# Side-chain substitutions in a minibinder against ribosomal protein uS8

Target, small ribosomal subunit protein uS8: MSVDTLSSAMIAIRNAEMIGKERCEVMATKLVGNVLKVMKNHGYIKGYEFVKEGIRSKFVVELTGNINNCGAIRPRFSSKVTEYEKYERRYLPARDFGILIVSTTKGVMSQKEARELGLGGVLLAFVY

Starting binder, 63 residues: SEFDKYVDYARIMLGDELSDSQIVSAVRAIMEGGDEELINELERSVKEADPDGMLELLKRVLQ

A model of the two together, with the target as the first chain:
């Protein structure tokens, strides 16, 4: 049985937001860092800082209270550009409310950005 | 140290793009080279969580 570090990070962020914390710590991995960058760029978090504590590497995430819900998408569906609307309906409460975070050949970005670039991708997370 | 922090961040975010030796060499060259603009660019890329900008900076130093 393996631990999904992205799922753990998104749960930690959601829980911290729910109780009104100003920050939380998540494990530093490339995938988590790329997802956090998208969340920052869309205003869901204030930012994050890389912190090394001995041999452990962490991101300290600064929260703004702008997240109603978030989570990792399991399984990681592959989506064509034309299929993003289906997944938006499944995971987001309204058409233009929130984002899906997707992995594309041009990097990790929101489904809004991926649609503008004409790129399909692998669904990673939702945030609203 | 700041060197160790920047190297570890680069290992995590750029390990698929650059080898460990490339990362260490580039970060060392920037921090020991005395070019304040390059040092500031490196620091900014970590503080602003800009791994793409960091990659471009390190590649520029590596030629």

The target site combined a helix bearing Lys30, Gly33, Asn34, Lys37 and Lys40, the adjoining loop residues Ala28 and Thr29, and strands carrying Tyr48, Glu49, Phe50, Lys52, Ser57 and Phe59. It thus offered aromatic surface alongside positive charges.

On the binder's first helix, Lys5, Asp8, Tyr9 and Ile12 gathered around target Phe50, while Met13 and Asp16 met target Lys30. Binder residues 48 to 52 faced target Lys37, Lys40 and Tyr48. All structures and binding effects described here were inferred by computation, and none was measured.

## I12H/E48Q

The I12H/E48Q variant ranked far worse than the starting design. Binder Ile12 had rested against target Ala28, Thr29 and Phe50, and Glu48, in the binder's third helix, had shared a backbone hydrogen bond with target Lys40. The variant could not be placed reliably. Polar histidine may have suited that patch poorly, but the substitutions were not separated.

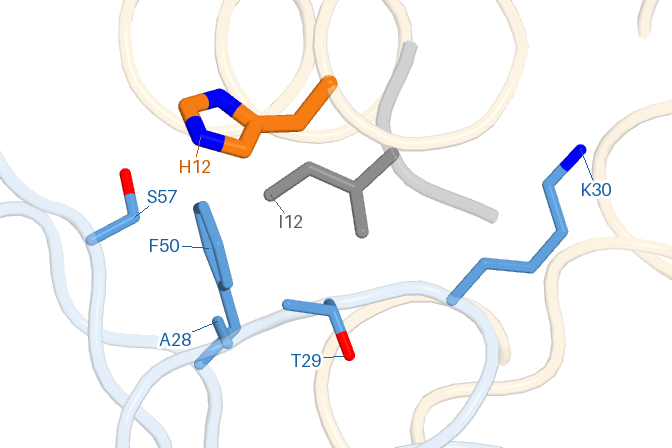
I12H, with the old side chain in gray, the new one in orange, and target residues including Ala28, Thr29 and Phe50 in blue. Throughout, dashed lines are the polar contacts of just the one model drawn; the description keeps to bonds found in a majority of the models.

## D8Y/M13Y

With D8Y/M13Y, predicted affinity decreased sharply. Binder Asp8 had touched target Phe50 and formed a salt bridge with Lys52, while binder Met13 had lain against target Lys30 and Gly33. No dependable binding arrangement emerged, perhaps because the bulky rings were hard to accommodate.

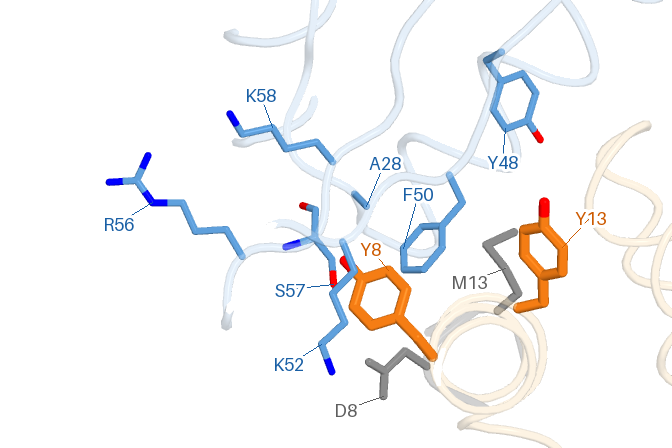
D8Y/M13Y laid onto the earlier pose, with target Tyr48, Phe50 and Lys52.

## D8P/Y9Q

D8P/Y9Q scored far below the starting design. Both original residues had contacted target Phe50, and the binder's placement now became uncertain. Proline tends to disrupt helices and glutamine offers less nonpolar surface than tyrosine, so either could have been responsible.

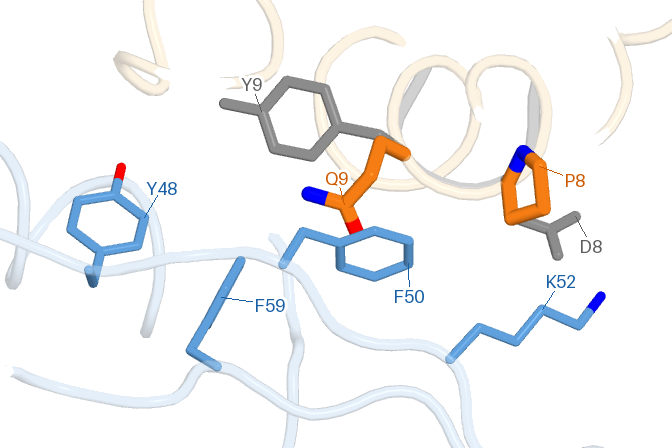
D8P/Y9Q superimposed on the earlier pose, beside target Phe50, Lys52 and Phe59.

## D8E/M13N

The modelled interaction got much weaker with D8E/M13N, and no trustworthy complex was obtained. Glutamate preserved the charge facing target Lys52, whereas asparagine put a short polar group where methionine had covered target Lys30 and Gly33. That made M13N the likelier cause.

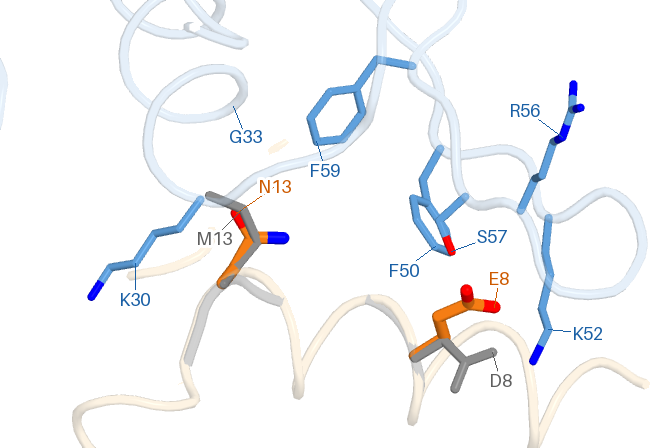
D8E/M13N overlaid on the earlier pose, with target Lys30, Gly33, Phe50 and Lys52.

## E32S

E32S left predicted affinity essentially unchanged and was not kept. At this position in the binder's second helix, neither side chain made lasting contact with the target. The backbone hydrogen bond between binder Glu48 and target Lys40 disappeared without evident cost.

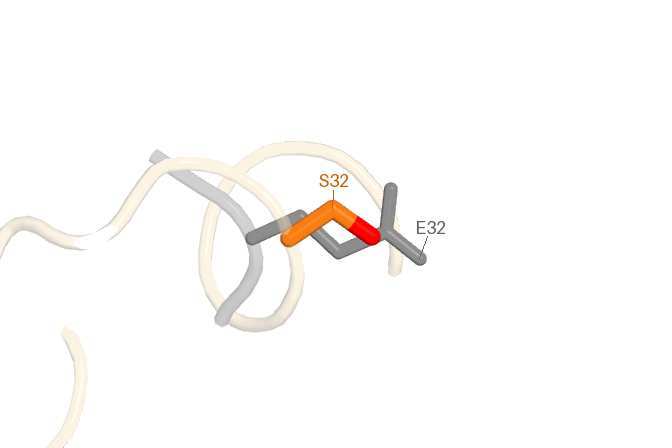
E32S, with no target residue near enough to be drawn.

## D8E/P51F

D8E/P51F ranked better than the starting design and became the best design so far. Binder Glu8 still lay against target Phe50 and Lys52, though without the salt bridge. In the binder's fourth helix, Pro51 had touched only target Lys37, whereas Phe51 also reached Gly33 and Asn34. Binder Asp52 lost its salt bridge to target Lys37. Broader coverage of the target helix may have outweighed the lost charge pairs, although neither substitution was tested alone.

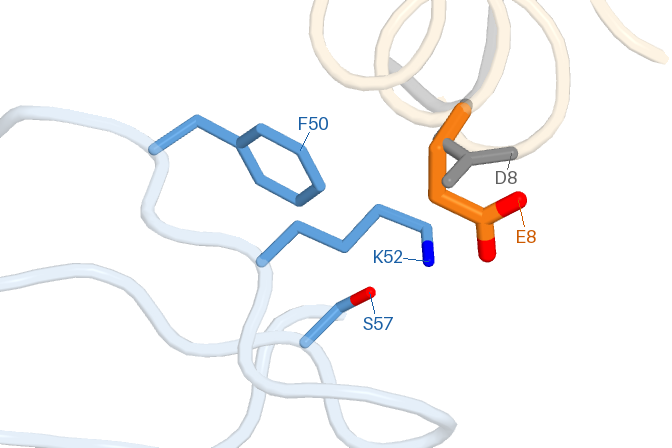
D8E beside target Phe50, Lys52 and Ser57.

## I12L

I12L was predicted to diminish binding relative to the D8E/P51F design. There, binder Ile12 had contacted target Thr29 and Phe50, while leucine met Ala28 and Thr29 and let go of Phe50. Binder Met13 also slipped off target Gly33, and binder Phe51 off target Lys37. Since both side chains are hydrophobic and equal in size, shape probably mattered.

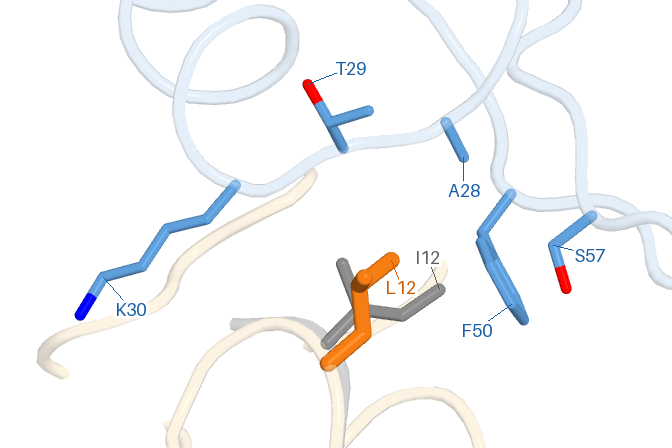
I12L among target Ala28, Thr29 and Phe50.

## E8S

The E8S variant scored about level with the best design so far, and Glu8 stayed. Serine maintained the contacts with target Phe50 and Lys52, suggesting that binder position 8 needed neither a negative charge nor a long side chain.

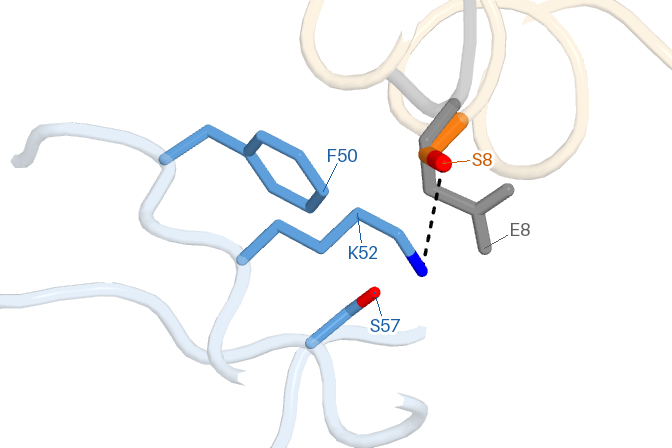
E8S next to target Phe50, Lys52 and Ser57.

## M13I

Predicted affinity decreased with M13I. Binder Met13 had nestled against target Lys30 and Gly33, but isoleucine only grazed Lys30 and Phe59. Renewed contact between binder Ile12 and target Ala28 did not compensate. Glycine leaves a shallow hollow on a helix, which flexible methionine plausibly reached better than a shorter, branched residue.

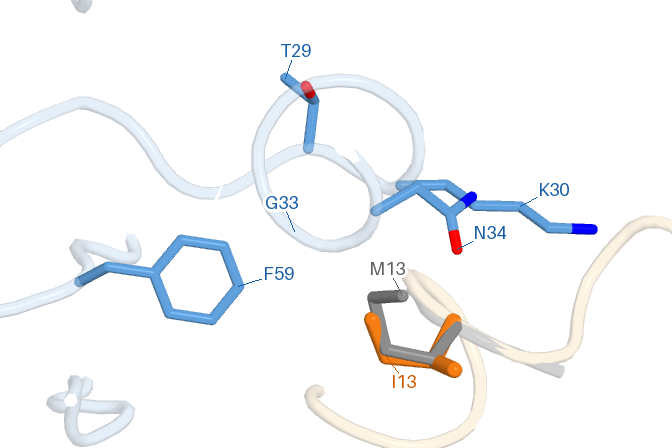
M13I with target Lys30, Gly33 and Phe59.

## D50E

D50E ranked about the same as the best design so far and was not carried forward. Binder Asp50, in a loop, had only brushed target Lys37. The longer glutamate formed salt bridges with target Lys37 and Lys40, and binder Ile12 picked up target Ala28. These contacts did not explain the flat result, though exposed salt bridges often contribute little because water competes for the charges.

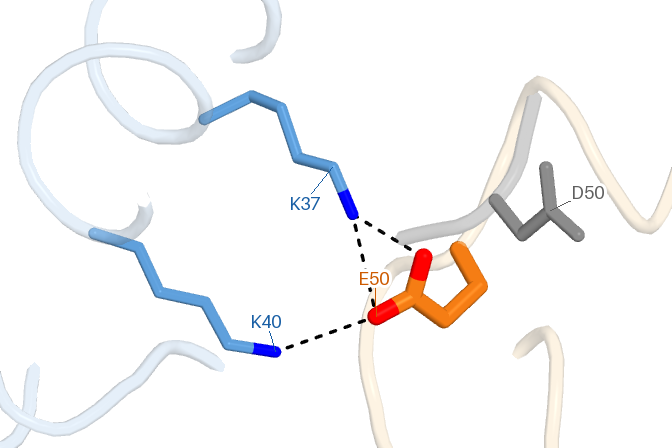
D50E facing target Lys37 and Lys40.

## I12E

I12E made the modelled interaction far weaker. Binder Ile12 had sat against target Thr29 and Phe50, and with glutamate no reliable bound arrangement was found. The likely reason was the cost of pressing a charge against largely nonpolar surface.

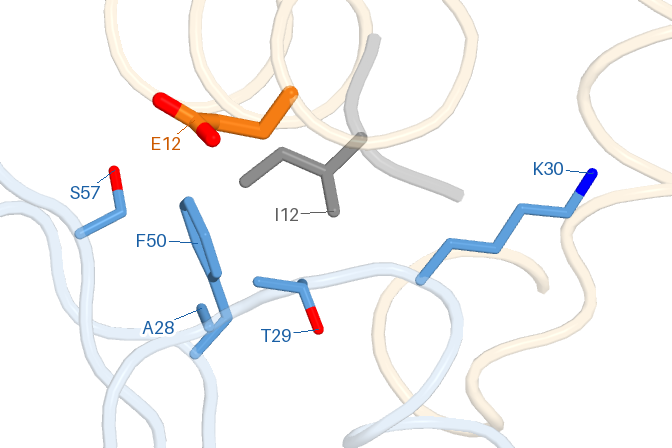
I12E near target Ala28, Thr29, Lys30 and Phe50.

## Y9L

Y9L was predicted to boost binding and joined D8E/P51F in the best design so far. Binder Tyr9 had touched target Phe50 and Phe59, and leucine retained only Phe50. Binder Ile12 regained target Ala28, while binder Phe51 lost target Gly33 and Lys37. The contacts alone did not account for the gain, but the smaller residue may have let the first helix settle better in this design.

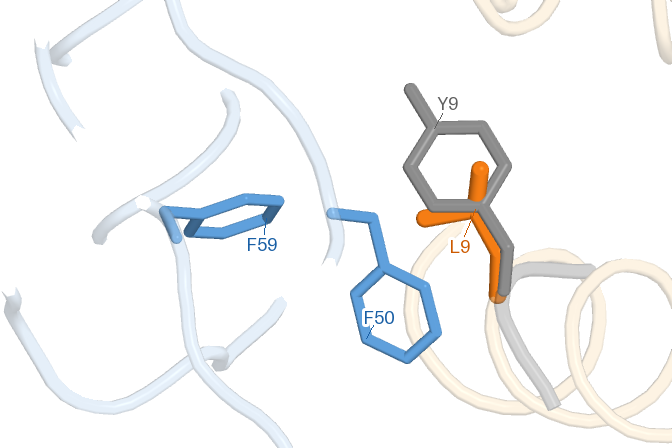
Y9L beside target Phe50 and Phe59.

## A49M

Predicted affinity increased with A49M, which was carried forward. In the loop after the binder's third helix, Ala49 had reached only target Tyr48. Methionine extended along target Tyr48, Glu49 and Phe50, and a backbone hydrogen bond to target Lys37 appeared. The long nonpolar side chain probably covered strand surface that alanine had left open.

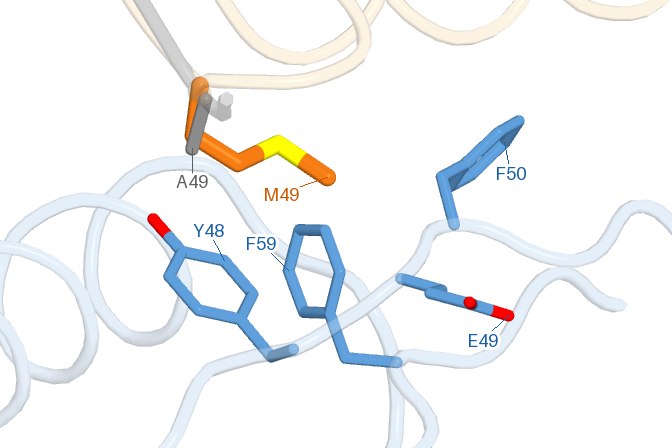
A49M alongside target Tyr48, Glu49 and Phe50.

## M13Y

M13Y alone ranked far worse than the design that had just gained Met49. Binder Tyr13 stayed against target Lys30 and added a backbone hydrogen bond to it, but lost target Gly33. Binder Ile12 shifted from target Ala28 to Lys30, binder Asp16 lost its salt bridge to that lysine, and binder Met49 left target Phe50. The rigid ring apparently did not fit where methionine had, disturbing the wider interface.

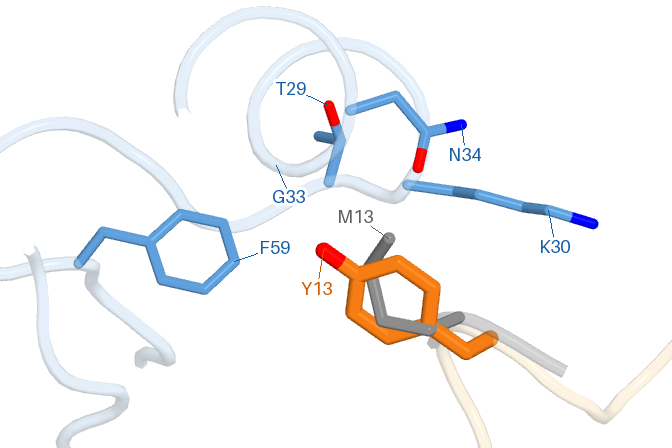
M13Y with target Lys30, Gly33 and Asn34.

## E8Q/M13E

E8Q/M13E scored far below the best design so far and gave no credible bound structure. Binder Glu8 had contacted target Phe50 and Lys52, but serine had already suggested that its charge was dispensable. Suspicion therefore fell on replacing binder Met13 with a charged group against target Lys30 and Gly33, though this pair could not prove it.

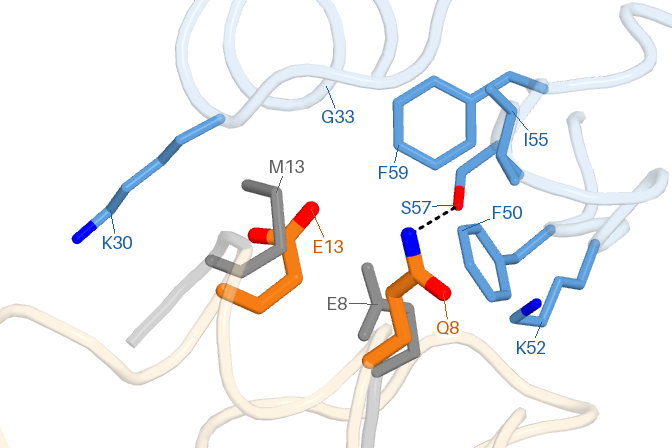
E8Q/M13E with target Lys30, Gly33, Phe50 and Lys52.

## L9Y/M49I

With L9Y/M49I, the modelled interaction got weaker. Binder Tyr9 kept target Phe50, added Tyr48 and Phe59, and hydrogen-bonded to Tyr48. Binder Ile49 retained target Tyr48 and the backbone hydrogen bond to Lys37, but traded Glu49 and Phe50 for contact with Lys37, Lys40 and Gly47. Binder Phe51 returned to target Gly33, Asn34 and Lys37. The added contacts seemingly could not replace methionine's reach along the strand.

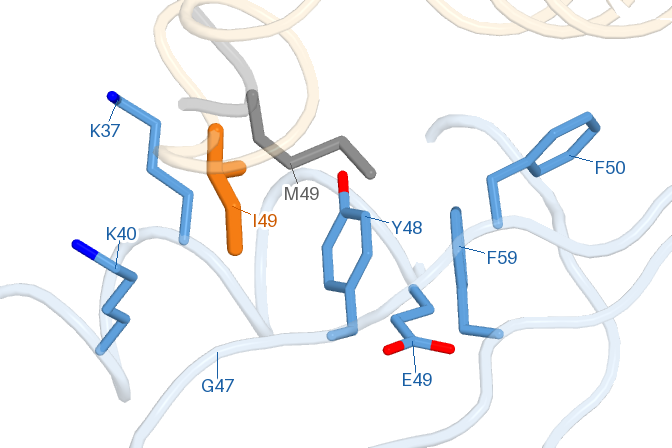
M49I in the L9Y/M49I variant, with target Lys37, Lys40, Gly47, Tyr48 and Phe50.

## M49I

By itself, M49I was predicted to diminish binding greatly. Binder Ile49 touched target Lys37, Lys40 and Tyr48, losing Glu49, Phe50 and the backbone hydrogen bond to Lys37. Branching near the backbone may have fitted this loop poorly. The drop was larger than with L9Y/M49I, so binder Tyr9 appeared to cushion it, and the preference at position 9 probably depended on residue 49.

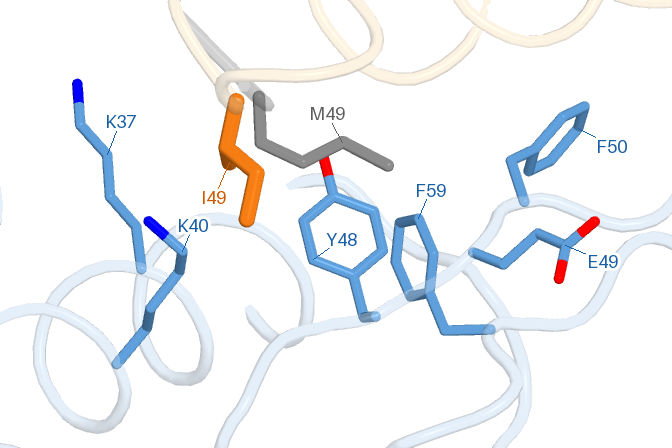
M49I near target Lys37, Lys40, Tyr48 and Phe50.

## The final design and what the target favors

The best design overall carried D8E/Y9L/A49M/P51F. It ranked far better than the starting design, and its interface was predicted with confidence.

Final sequence: SEFDKYVELARIMLGDELSDSQIVSAVRAIMEGGDEELINELERSVKEMDFDGMLELLKRVLQ

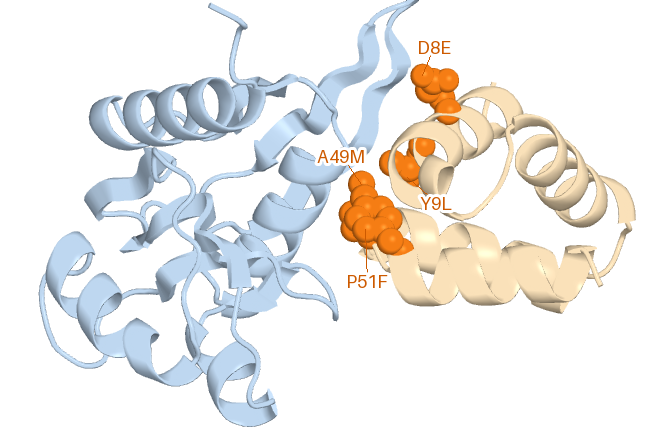
The whole final complex, with the target in pale blue, the binder in pale orange and the D8E/Y9L/A49M/P51F side chains as orange spheres.

The predictions favored a binder that surrounded target Phe50, here with Lys5, Glu8, Leu9, Ile12 and Met49. Nonpolar side chains of particular shapes did best: isoleucine at binder position 12 between the target loop and Phe50, methionine at 13 over target Lys30 and Gly33, and methionine at 49 along the target strand. Leucine was preferred to tyrosine at 9, except alongside Ile49. The polar contacts were a salt bridge from binder Asp16 to target Lys30 and backbone hydrogen bonds from binder Glu48 and Met49 to target Lys40 and Lys37, respectively.

Binder position 8 accepted serine as readily as glutamate. The contribution of binder Phe51 remained uncertain, since it arrived with D8E and held no steady contact in the final complex.

The predictions argued against a charge or altered branching at binder position 12, an aromatic ring, branching or probably a polar group at 13, and isoleucine at 49. Although the site was rich in lysines, extra salt bridges from position 50 brought no predicted benefit.